The target is a putative zinc ribbon domain protein.

Target sequence: MDEMDDLPVCQSCGMPLEDDEMKGTNKDGSRSDDYCFYCFADGAFTRKMTLEEMIQSNIRFLDEWIRSTGIEMTEEEAIEQLREYLPTLKRWKS

Starting nanobody, numbered sequentially along the chain: QVQLVESGGGSVQAGGSLRLSCAASGQISKDQIFGWFRQAPGKEREGVAALVARNGGAYYADSVKGRFTVSLDNAKNTVYLQMNSLKPEDTALYYCAAEPFLLFLSRPGEESVYWGQGTQVTVSA

Co-folded model of the target and the binder:
């Protein structure tokens, strides 16, 4: 059991939620405690997608990340990291 | 806000070893990826190694594979870079940084990437 909850993060994409401005909105307009503004608005996810689709949407940026950092990570390695990470977030748990 | 402070730099002869430390002033999150970067005079800053905090996955620039090892000590909130078989071309100012794990949020220049003064590594022939 991982008890490292010192930094609240979006339970859809992992974005830090330290500031209320980063939080999404519930149907009544209040701030979401679980999700960021990019992922969640008006009480619903802004993009309906499966876990596999979320993984692929992140993989599309892998080449840019490699170019900007110079650090090597294969597509297979990146997919494996995403498959381990994303299910730890509420949105992607079965 | 997490503050990162690099240390452990110095001068060594080619073939030598150094261990750099990156101490975090705040709690380290399992949702972060840490990076070591370096910049030599007249060159652009380049990535050296990255570490996924949650599971210790480590990734390297091609030029340092097999010679450098990145690691994390959670108890000390410190990321290390062990540098072996050092070469003159490894001479640079070394920086550490932390970013959210998701790749599309790890864009260069984002507010979650902090660059301190760095720690100097000098490798003489």
């Amino acid at each position: 059991m991982d008890e490292m909850d010192d930094l609240p993060v979006c339970q859809s994409c992992g974005m830090p939620l330290e500031d209320d401005e980063m939080k999404g909105t519930n149907k009544d307009g209040s701030r979401s405690d679980d999700y960021c503004f990019y992922c969640f608005a008006d009480g619903a996810f802004t993009r309906k997608m499966t876990l596999e689709e979320m993984i692929q949407s992140n993989i599309r940026f892998l080449d840019e990340w490699i170019r900007s950092t110079g650090i090597e990570m294969t597509e297979e390695e990146a997919i494996e990291q995403l498959r381990e990470y994303l299910p730890t977030l509420k949105r992607w748990k079965s | 806000q997490v503050q990162l402070v690099e240390s452990g730099g110095g001068s060594v002869q080619a073939g030598g070893s150094l261990r750099l430390s990156c101490a975090a002033s705040g709690q380290i999150s399992k949702d972060q990826i840490f990076g070591w970067f370096r910049q030599a005079p007249g060159k652009e800053r380049e990535g050296v190694a990255a570490l996924v905090a949650r599971n210790g996955g480590a990734y390297y620039a091609d030029s340092v594979k097999g010679r450098f090892t990145v690691s994390l000590d959670n108890a000390k909130n410190t990321v290390y870079l062990q540098m072996n078989s050092l070469k003159p071309e490894d001479t640079a100012l070394y920086y550490c940084a932390a970013e959210p794990f998701l790749l599309f949020l790890s864009r260069p220049g984002e507010e979650s990437v902090y660059w301190g003064q760095g720690t100097q590594v000098t490798v003489s022939a």

All structures and binding effects here are computed estimates that experiments would have to confirm.

## Mutant 1

What do D31I, Y59G and L102W do to the starting design, our first reference? Asp31 in CDR1 hydrogen-bonds to target Tyr85, Tyr59 in CDR2 lies against target Met73, Glu77 and Gln81, and Leu102 in CDR3 touches target Cys13.

Prediction: The mutant ranks far lower, with no reliable pose. Glycine may leave a gap where the tyrosine ring sat.

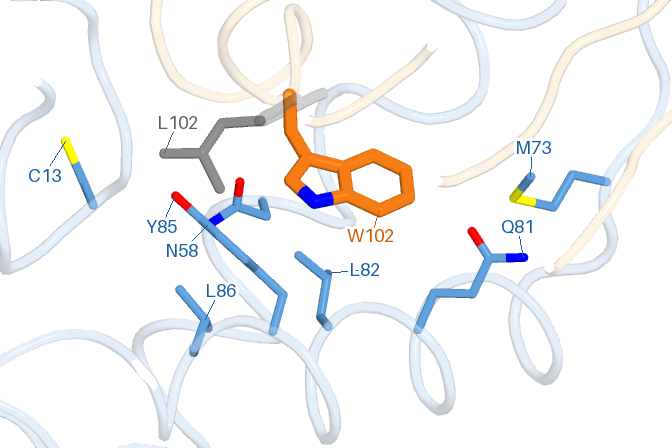
L102W near target Cys13 and Tyr85, with the old side chain gray, the new one orange and target residues blue. Here and below, any dashes link polar atoms that lie close in one sampled model; the text follows the consensus of the predictions, so the two can differ.

## Mutant 2

How do K30V, A50F and V52Q fare? Lys30 touches target Met4, while in CDR2, Ala50 meets target Trp65 and Ile71, and Val52 meets target Gln81.

Prediction: They are predicted to be very harmful, leaving the pose uncertain. Larger side chains may crowd the CDR2 face.

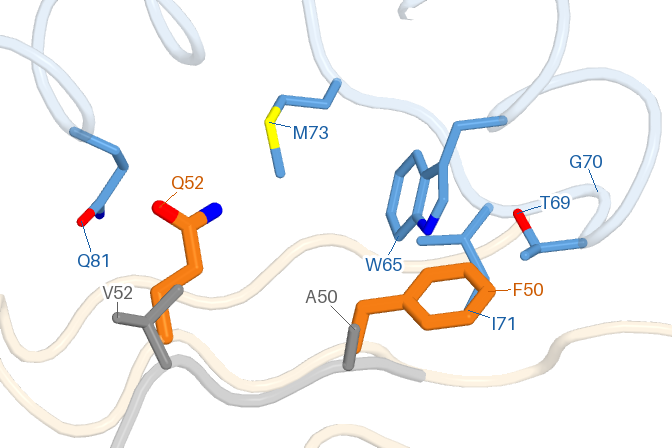
A50F and V52Q, overlaid on the reference pose, near target Trp65, Ile71 and Gln81.

## Mutant 3

What about D31N, G57S and R107S? Asp31 touches target Val9 and Tyr85, Gly57 grazes target Gln81, and Arg107 has no lasting contact.

Prediction: The mutant ranks lower and has no dependable pose. The old contacts do not reveal why.

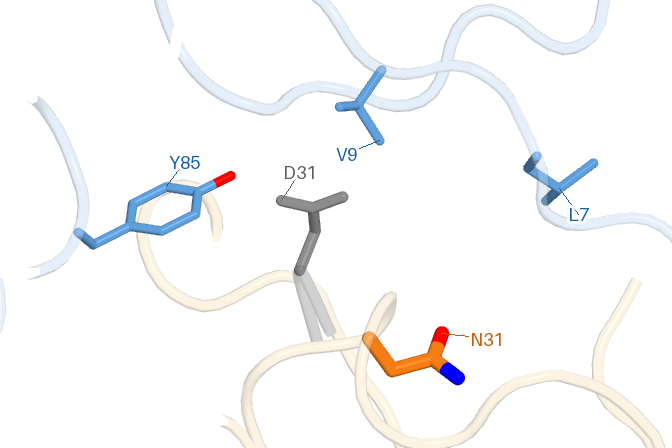
D31N near target Leu7, Val9 and Tyr85.

## Mutant 4

What follows from D31Y, R54M and Y59S? Asp31 and Tyr59 hydrogen-bond to target Tyr85 and Gln81, respectively, and Arg54 forms a salt bridge with target Glu84.

Prediction: Predicted binding is greatly reduced, and no clear pose emerges. Losing both a charge pair and the ring at 59 may weaken CDR2's hold.

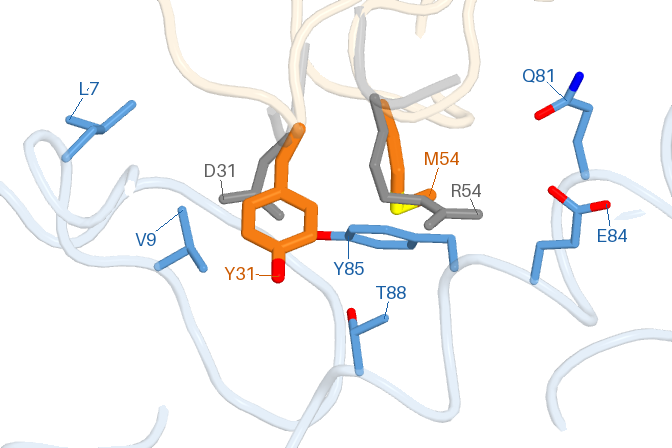
D31Y and R54M, overlaid on the reference pose, near target Glu84 and Tyr85.

## Mutant 5

How do D31N, Q32Y and L105F compare? Asp31 bonds to target Tyr85, while Gln32 and Leu105 make no steady contact.

Prediction: Predicted binding is improved, and this becomes the reference. Asn31 still touches target Tyr85, Tyr32 reaches target Leu7, and Phe105 meets target Phe61. The new rings plausibly bury enough nonpolar surface to offset the loss of Arg54's salt bridge and Lys30's contact.

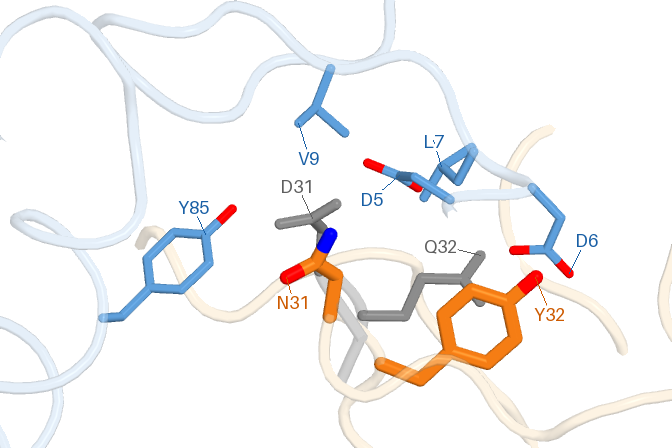
D31N and Q32Y near target Asp6, Leu7 and Tyr85.

## Mutant 6

What happens with Y59T, F105L and S106Y? Tyr59 bonds to target Gln81, Phe105 rests on target Phe61, and Ser106 has no stable partner.

Prediction: This mutant ranks far lower, its pose unresolved. Removing two contacting rings is a possible cause.

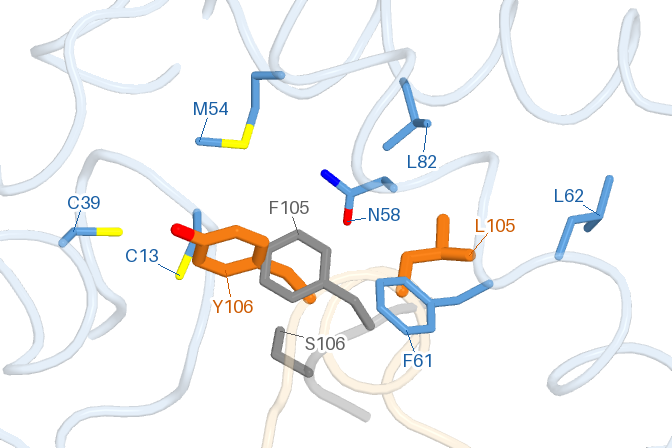
F105L and S106Y near target Cys13, Asn58 and Phe61.

## Mutant 7

Where do Y32K, L103P and F105L lead? The old residues touch target Leu7, Asn58 and Phe61, respectively.

Prediction: The set is predicted to be harmful. Pro103 touches target Gly14 and Asn58, and Leu105 still meets target Phe61, but Lys32 finds no partner. Losing the tyrosine's packing may contribute.

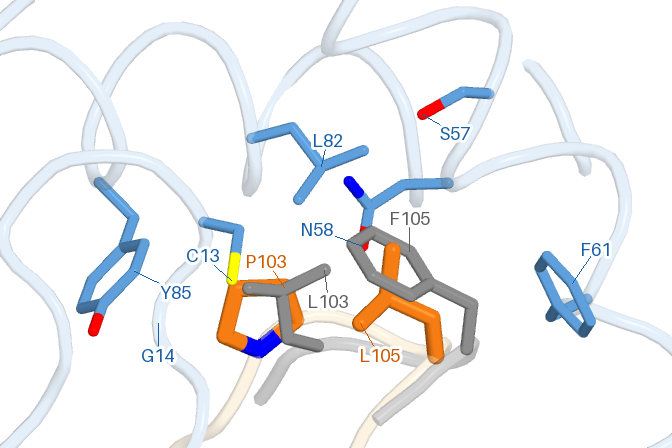
L103P and F105L near target Gly14, Asn58 and Phe61.

## Mutant 8

What do R54K, N55P and Y59W do to CDR2? Arg54 touches target Glu84, Asn55 hydrogen-bonds to target Gln81 and Glu84, and Tyr59 also bonds to that glutamine.

Prediction: Predicted binding is sharply reduced, with no trustworthy pose. Proline lacks asparagine's amide and tryptophan lacks tyrosine's hydroxyl, so this polar network probably suffers.

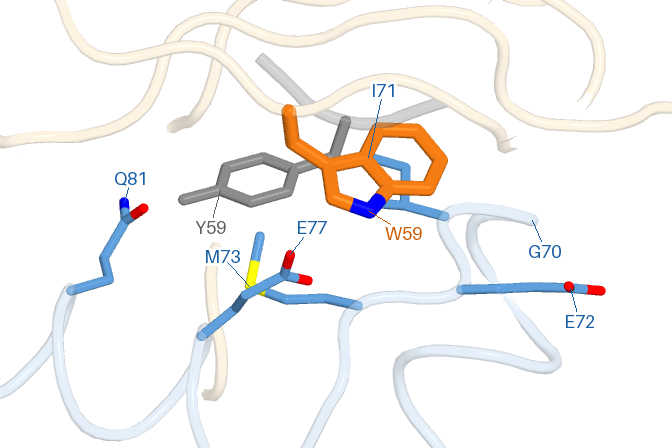
Y59W near target Met73, Glu77 and Gln81.

## Mutant 9

How does the binder respond to S29T, F104I and F105L? Ser29 brushes target Asp5 and Asp6, Phe104 nestles among target Asn58, Phe61, Trp65 and Met73, and Phe105 touches target Phe61.

Prediction: It ranks much lower and lacks a convincing pose. Smaller aliphatic side chains may fill this aromatic patch poorly.

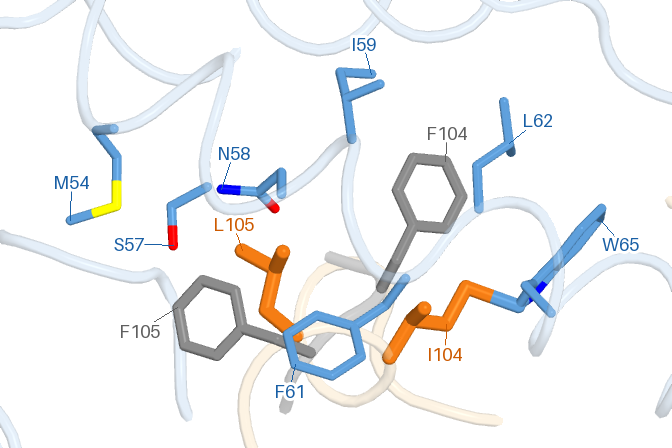
F104I and F105L near target Asn58, Phe61 and Trp65.

## Mutant 10

What about E99A, F105L and R107S in CDR3? Only Phe105 has a steady contact, with target Phe61.

Prediction: These edits are predicted to be very harmful. None of the new residues holds the target, and the pose shifts, breaking backbone hydrogen bonds from framework Gly47 and Tyr60 to target Thr69 and Glu72. The ring at 105 may help seat the binder.

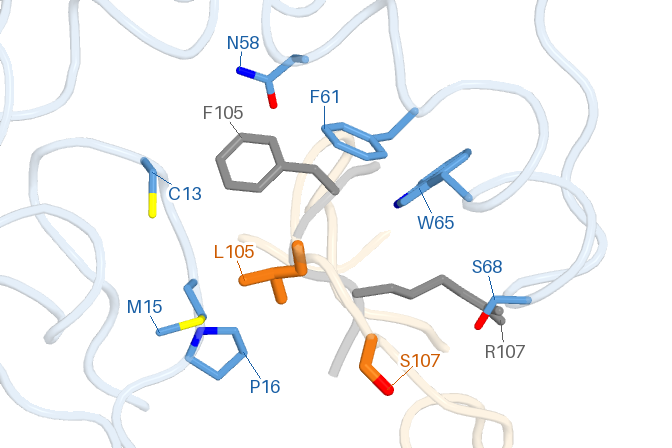
F105L and R107S near target Phe61, Trp65 and Ser68.

## Mutant 11

How do Y59M, P108K and Y114H fare? Tyr59 touches target Met73, Glu77 and Gln81, Pro108 has no regular partner, and Tyr114 skims target Glu18.

Prediction: The mutant ranks far lower, without a reliable pose. Methionine is nonpolar enough to pack but probably cannot replace tyrosine's flat ring and hydrogen bond.

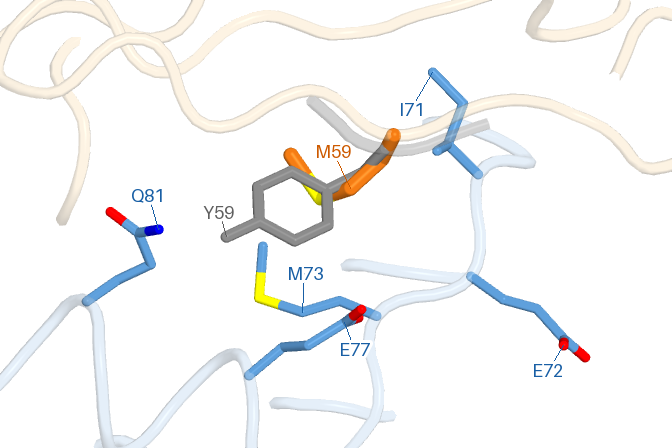
Y59M near target Met73, Glu77 and Gln81.

## Mutant 12

What comes of R54K, L103R and F104W? Arg54 touches target Glu84, Leu103 meets target Asn58, and Phe104 sits in the target's Phe61 and Trp65 patch.

Prediction: Predicted binding is reduced. Lys54 moves to target Tyr85 and Thr88, Arg103 has no steady contact, and Trp104 touches target Trp65 and Ile71. A charge at 103 and extra bulk at 104 may suit this surface poorly.

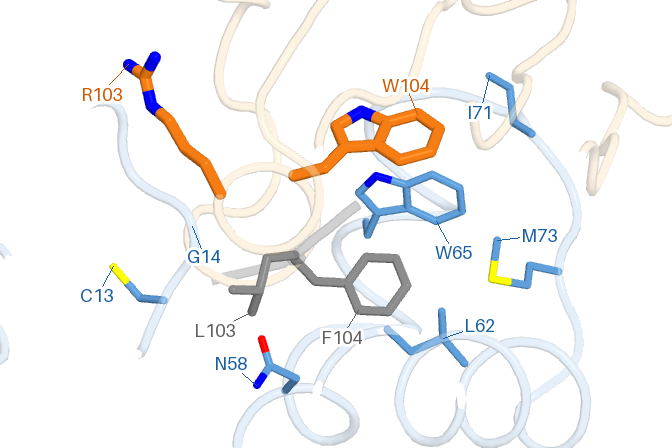
F104W and L103R near target Asn58, Trp65 and Ile71.

## Mutant 13

What do E99A, S106Y and P108K change? None of these CDR3 positions consistently touches the target.

Prediction: They are predicted to be helpful and are carried forward. In a shifted pose, Tyr106 hydrogen-bonds to target Asn58 and the Cys13 backbone, and packs against target Phe61. Lys108 reaches target Glu64 and Ser68, while Ala99 makes no contact. The added contacts may explain the gain, though each edit has also appeared in a lower-ranked mutant.

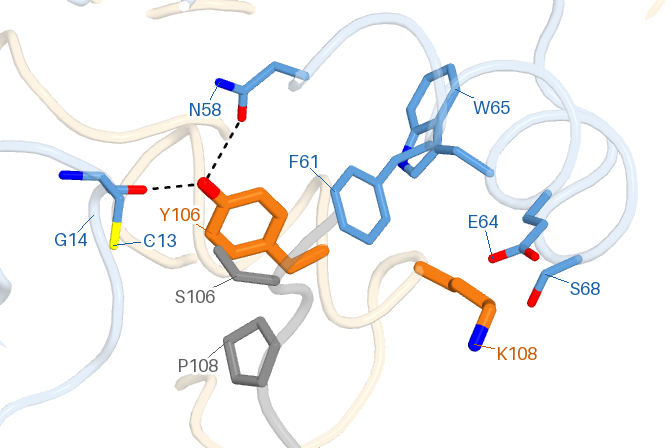
S106Y and P108K near target Cys13, Asn58, Phe61 and Glu64.

## Mutant 14

What happens with V52A, F101Y and Y106N? Val52 touches target Gln81, Phe101 lies against target Gln81, Leu82 and Tyr85, and Tyr106 bonds to target Cys13 and Asn58.

Prediction: Predicted binding is greatly reduced, and the pose is uncertain. Shorter side chains at 52 and 106 may leave gaps, and a hydroxyl at 101 may be hard to bury.

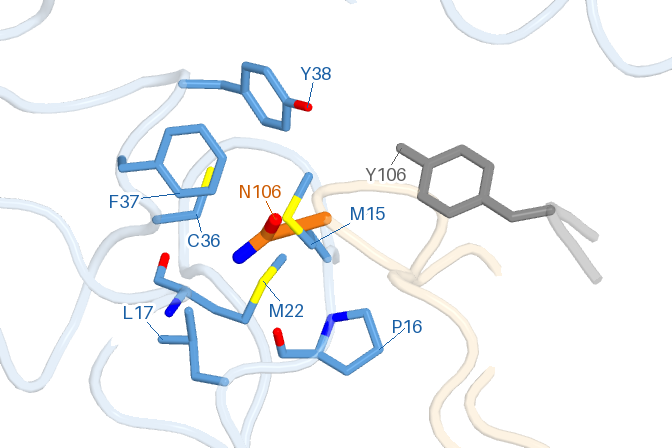
Y106N, overlaid on the reference pose, near target Met15, Pro16 and Tyr38.

## Mutant 15

How do Q27K, A50F and Y106F compare? Gln27 pairs with the backbone of target Asp2 and Met4, Ala50 touches target Ile71, and Tyr106 bonds to target Cys13 and Asn58.

Prediction: The mutant ranks far lower. Phe50 touches target Trp65, Ile71 and Met73, but the pose shifts, Phe106 disengages, and Lys27 only grazes target Asp5 and Leu7. Bulk at 50 may displace the binder, or the missing hydroxyl at 106 may matter.

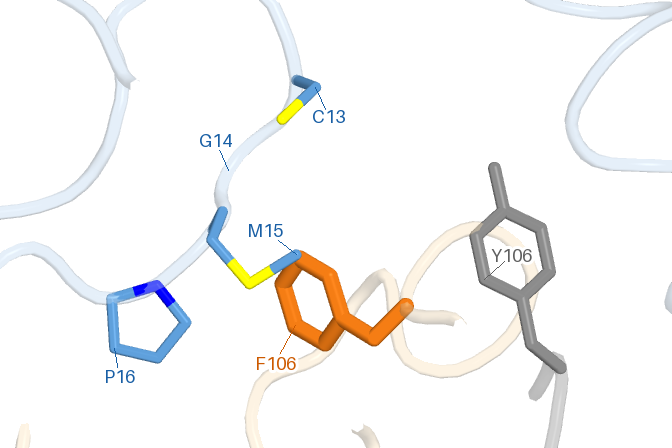
Y106F near target Cys13, Met15 and Pro16, with the reference overlaid on the mutant's pose.

## Mutant 16

What about N55H, G57L and S112G? Asn55 bonds to target Gln81 and Glu84, while Gly57 and Ser112 lightly touch target Gln81 and Leu7, respectively.

Prediction: The combination is predicted to be very harmful, with no clear pose. Larger CDR2 residues may disrupt the hydrogen bonds along this target helix.

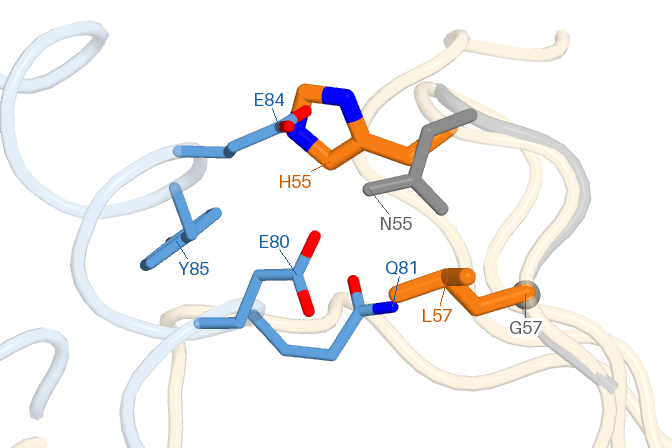
N55H and G57L, overlaid on the reference pose, near target Gln81 and Glu84.

## Mutant 17

Where do F34M, L102M and E111S lead? Phe34 grazes target Met4, Leu102 touches target Gly14 and Tyr85, and Glu111 has no lasting contact.

Prediction: The mutant ranks higher and becomes the reference. Met102 keeps leucine's partners and adds target Trp65, Ser111 brushes target Glu18, and Met34 has no steady contact. Asn31 gains a hydrogen bond to target Asp6, while Phe105 leaves target Phe61. Methionine's flexible reach may help, as may removing a negative charge near an acidic target.

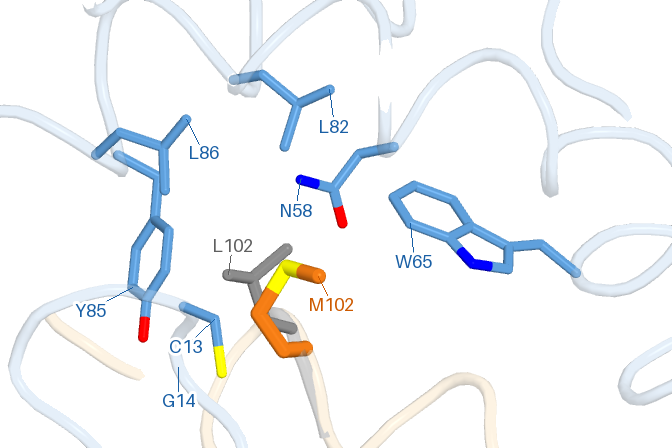
L102M near target Gly14, Trp65 and Tyr85.

## Mutant 18

What do Q27Y, L103M and S112Q do? Gln27 pairs with the backbone of target Met4, Leu103 rests on target Pro16, and Ser112 hydrogen-bonds to target Glu18.

Prediction: Predicted binding is much reduced. In a different pose, Met103 lies among target Phe61, Leu62 and Trp65, Tyr27 touches target Leu7, and Gln112 has no partner. The new packing apparently cannot make up for the arrangement it replaces.

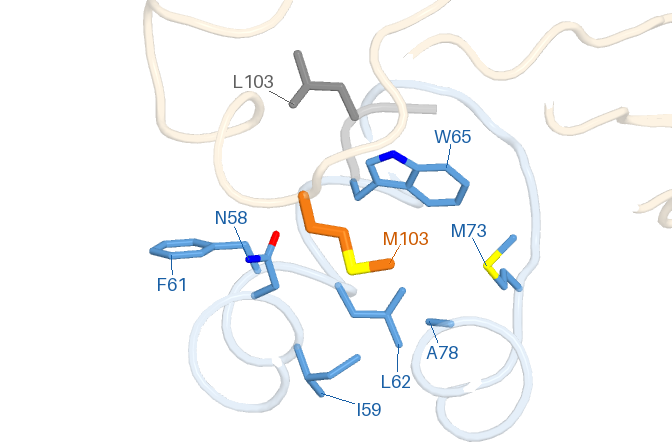
L103M near target Phe61, Leu62 and Trp65, with the reference overlaid on the mutant's pose.

## Mutant 19

How do Y32R, Y59S and Y106R fare? Tyr32 bonds to the backbone of target Asp5 and Leu7, Tyr59 touches target Met73, Glu77 and Gln81, and Tyr106 now rests on target Met15.

Prediction: This mutant ranks far lower. The pose shifts, Arg32 forms a salt bridge with target Asp5, Ser59 bonds to the backbone of target Glu72, and Arg106 disengages. These polar gains seem insufficient to replace the rings' packing.

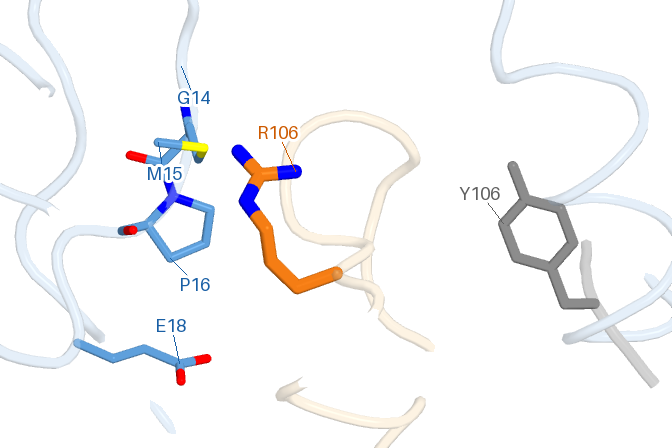
Y106R near target Met15, Pro16 and Glu18, with the reference overlaid on the mutant's pose.

## What the predictions favor

The best design is mutant 17, which ranks far higher than the start and has a confidently modelled interface. It carries D31N, Q32Y, F34M, E99A, L102M, L105F, S106Y, P108K and E111S.

Final sequence: QVQLVESGGGSVQAGGSLRLSCAASGQISKNYIMGWFRQAPGKEREGVAALVARNGGAYYADSVKGRFTVSLDNAKNTVYLQMNSLKPEDTALYYCAAAPFMLFFYRKGESSVYWGQGTQVTVSA

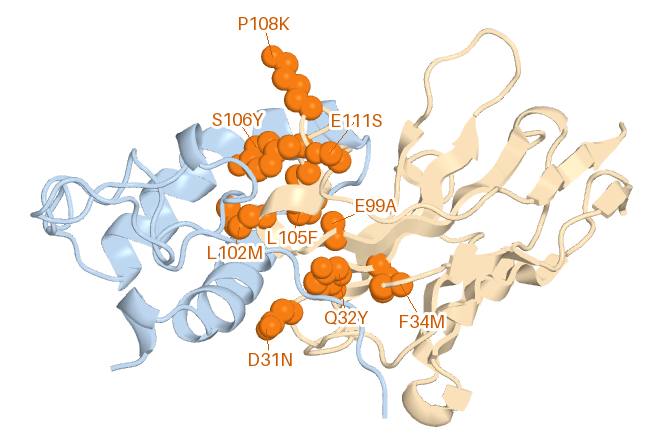
The final complex, with the target pale blue, the binder pale orange and side chains that differ from the start as orange spheres.

Every mutant combines edits, so preferences at single positions are inferences. Against the target's acidic N-terminus, the predictions favor neutral hydrogen-bonding side chains at binder positions 29 and 31, with tyrosine at 32. In CDR2, they favor small residues at 50 and 57, Val52 for packing, and Asn55 and Tyr59 to engage target Gln81 and its neighbors. Framework Gly47 and Tyr60 supply backbone bonds to target Thr69 and Glu72.

In CDR3, they favor nonpolar and aromatic side chains: Phe101 and Met102 at target Tyr85, Leu103 and Tyr106 at target Pro16 and Met15, and Phe104 and Phe105 around target Trp65, Ile71 and Met73.

Avoid replacing Tyr59, shrinking Phe105, enlarging Ala50 or trading contacting tyrosines for positive charges, since every mutant that does so ranks lower.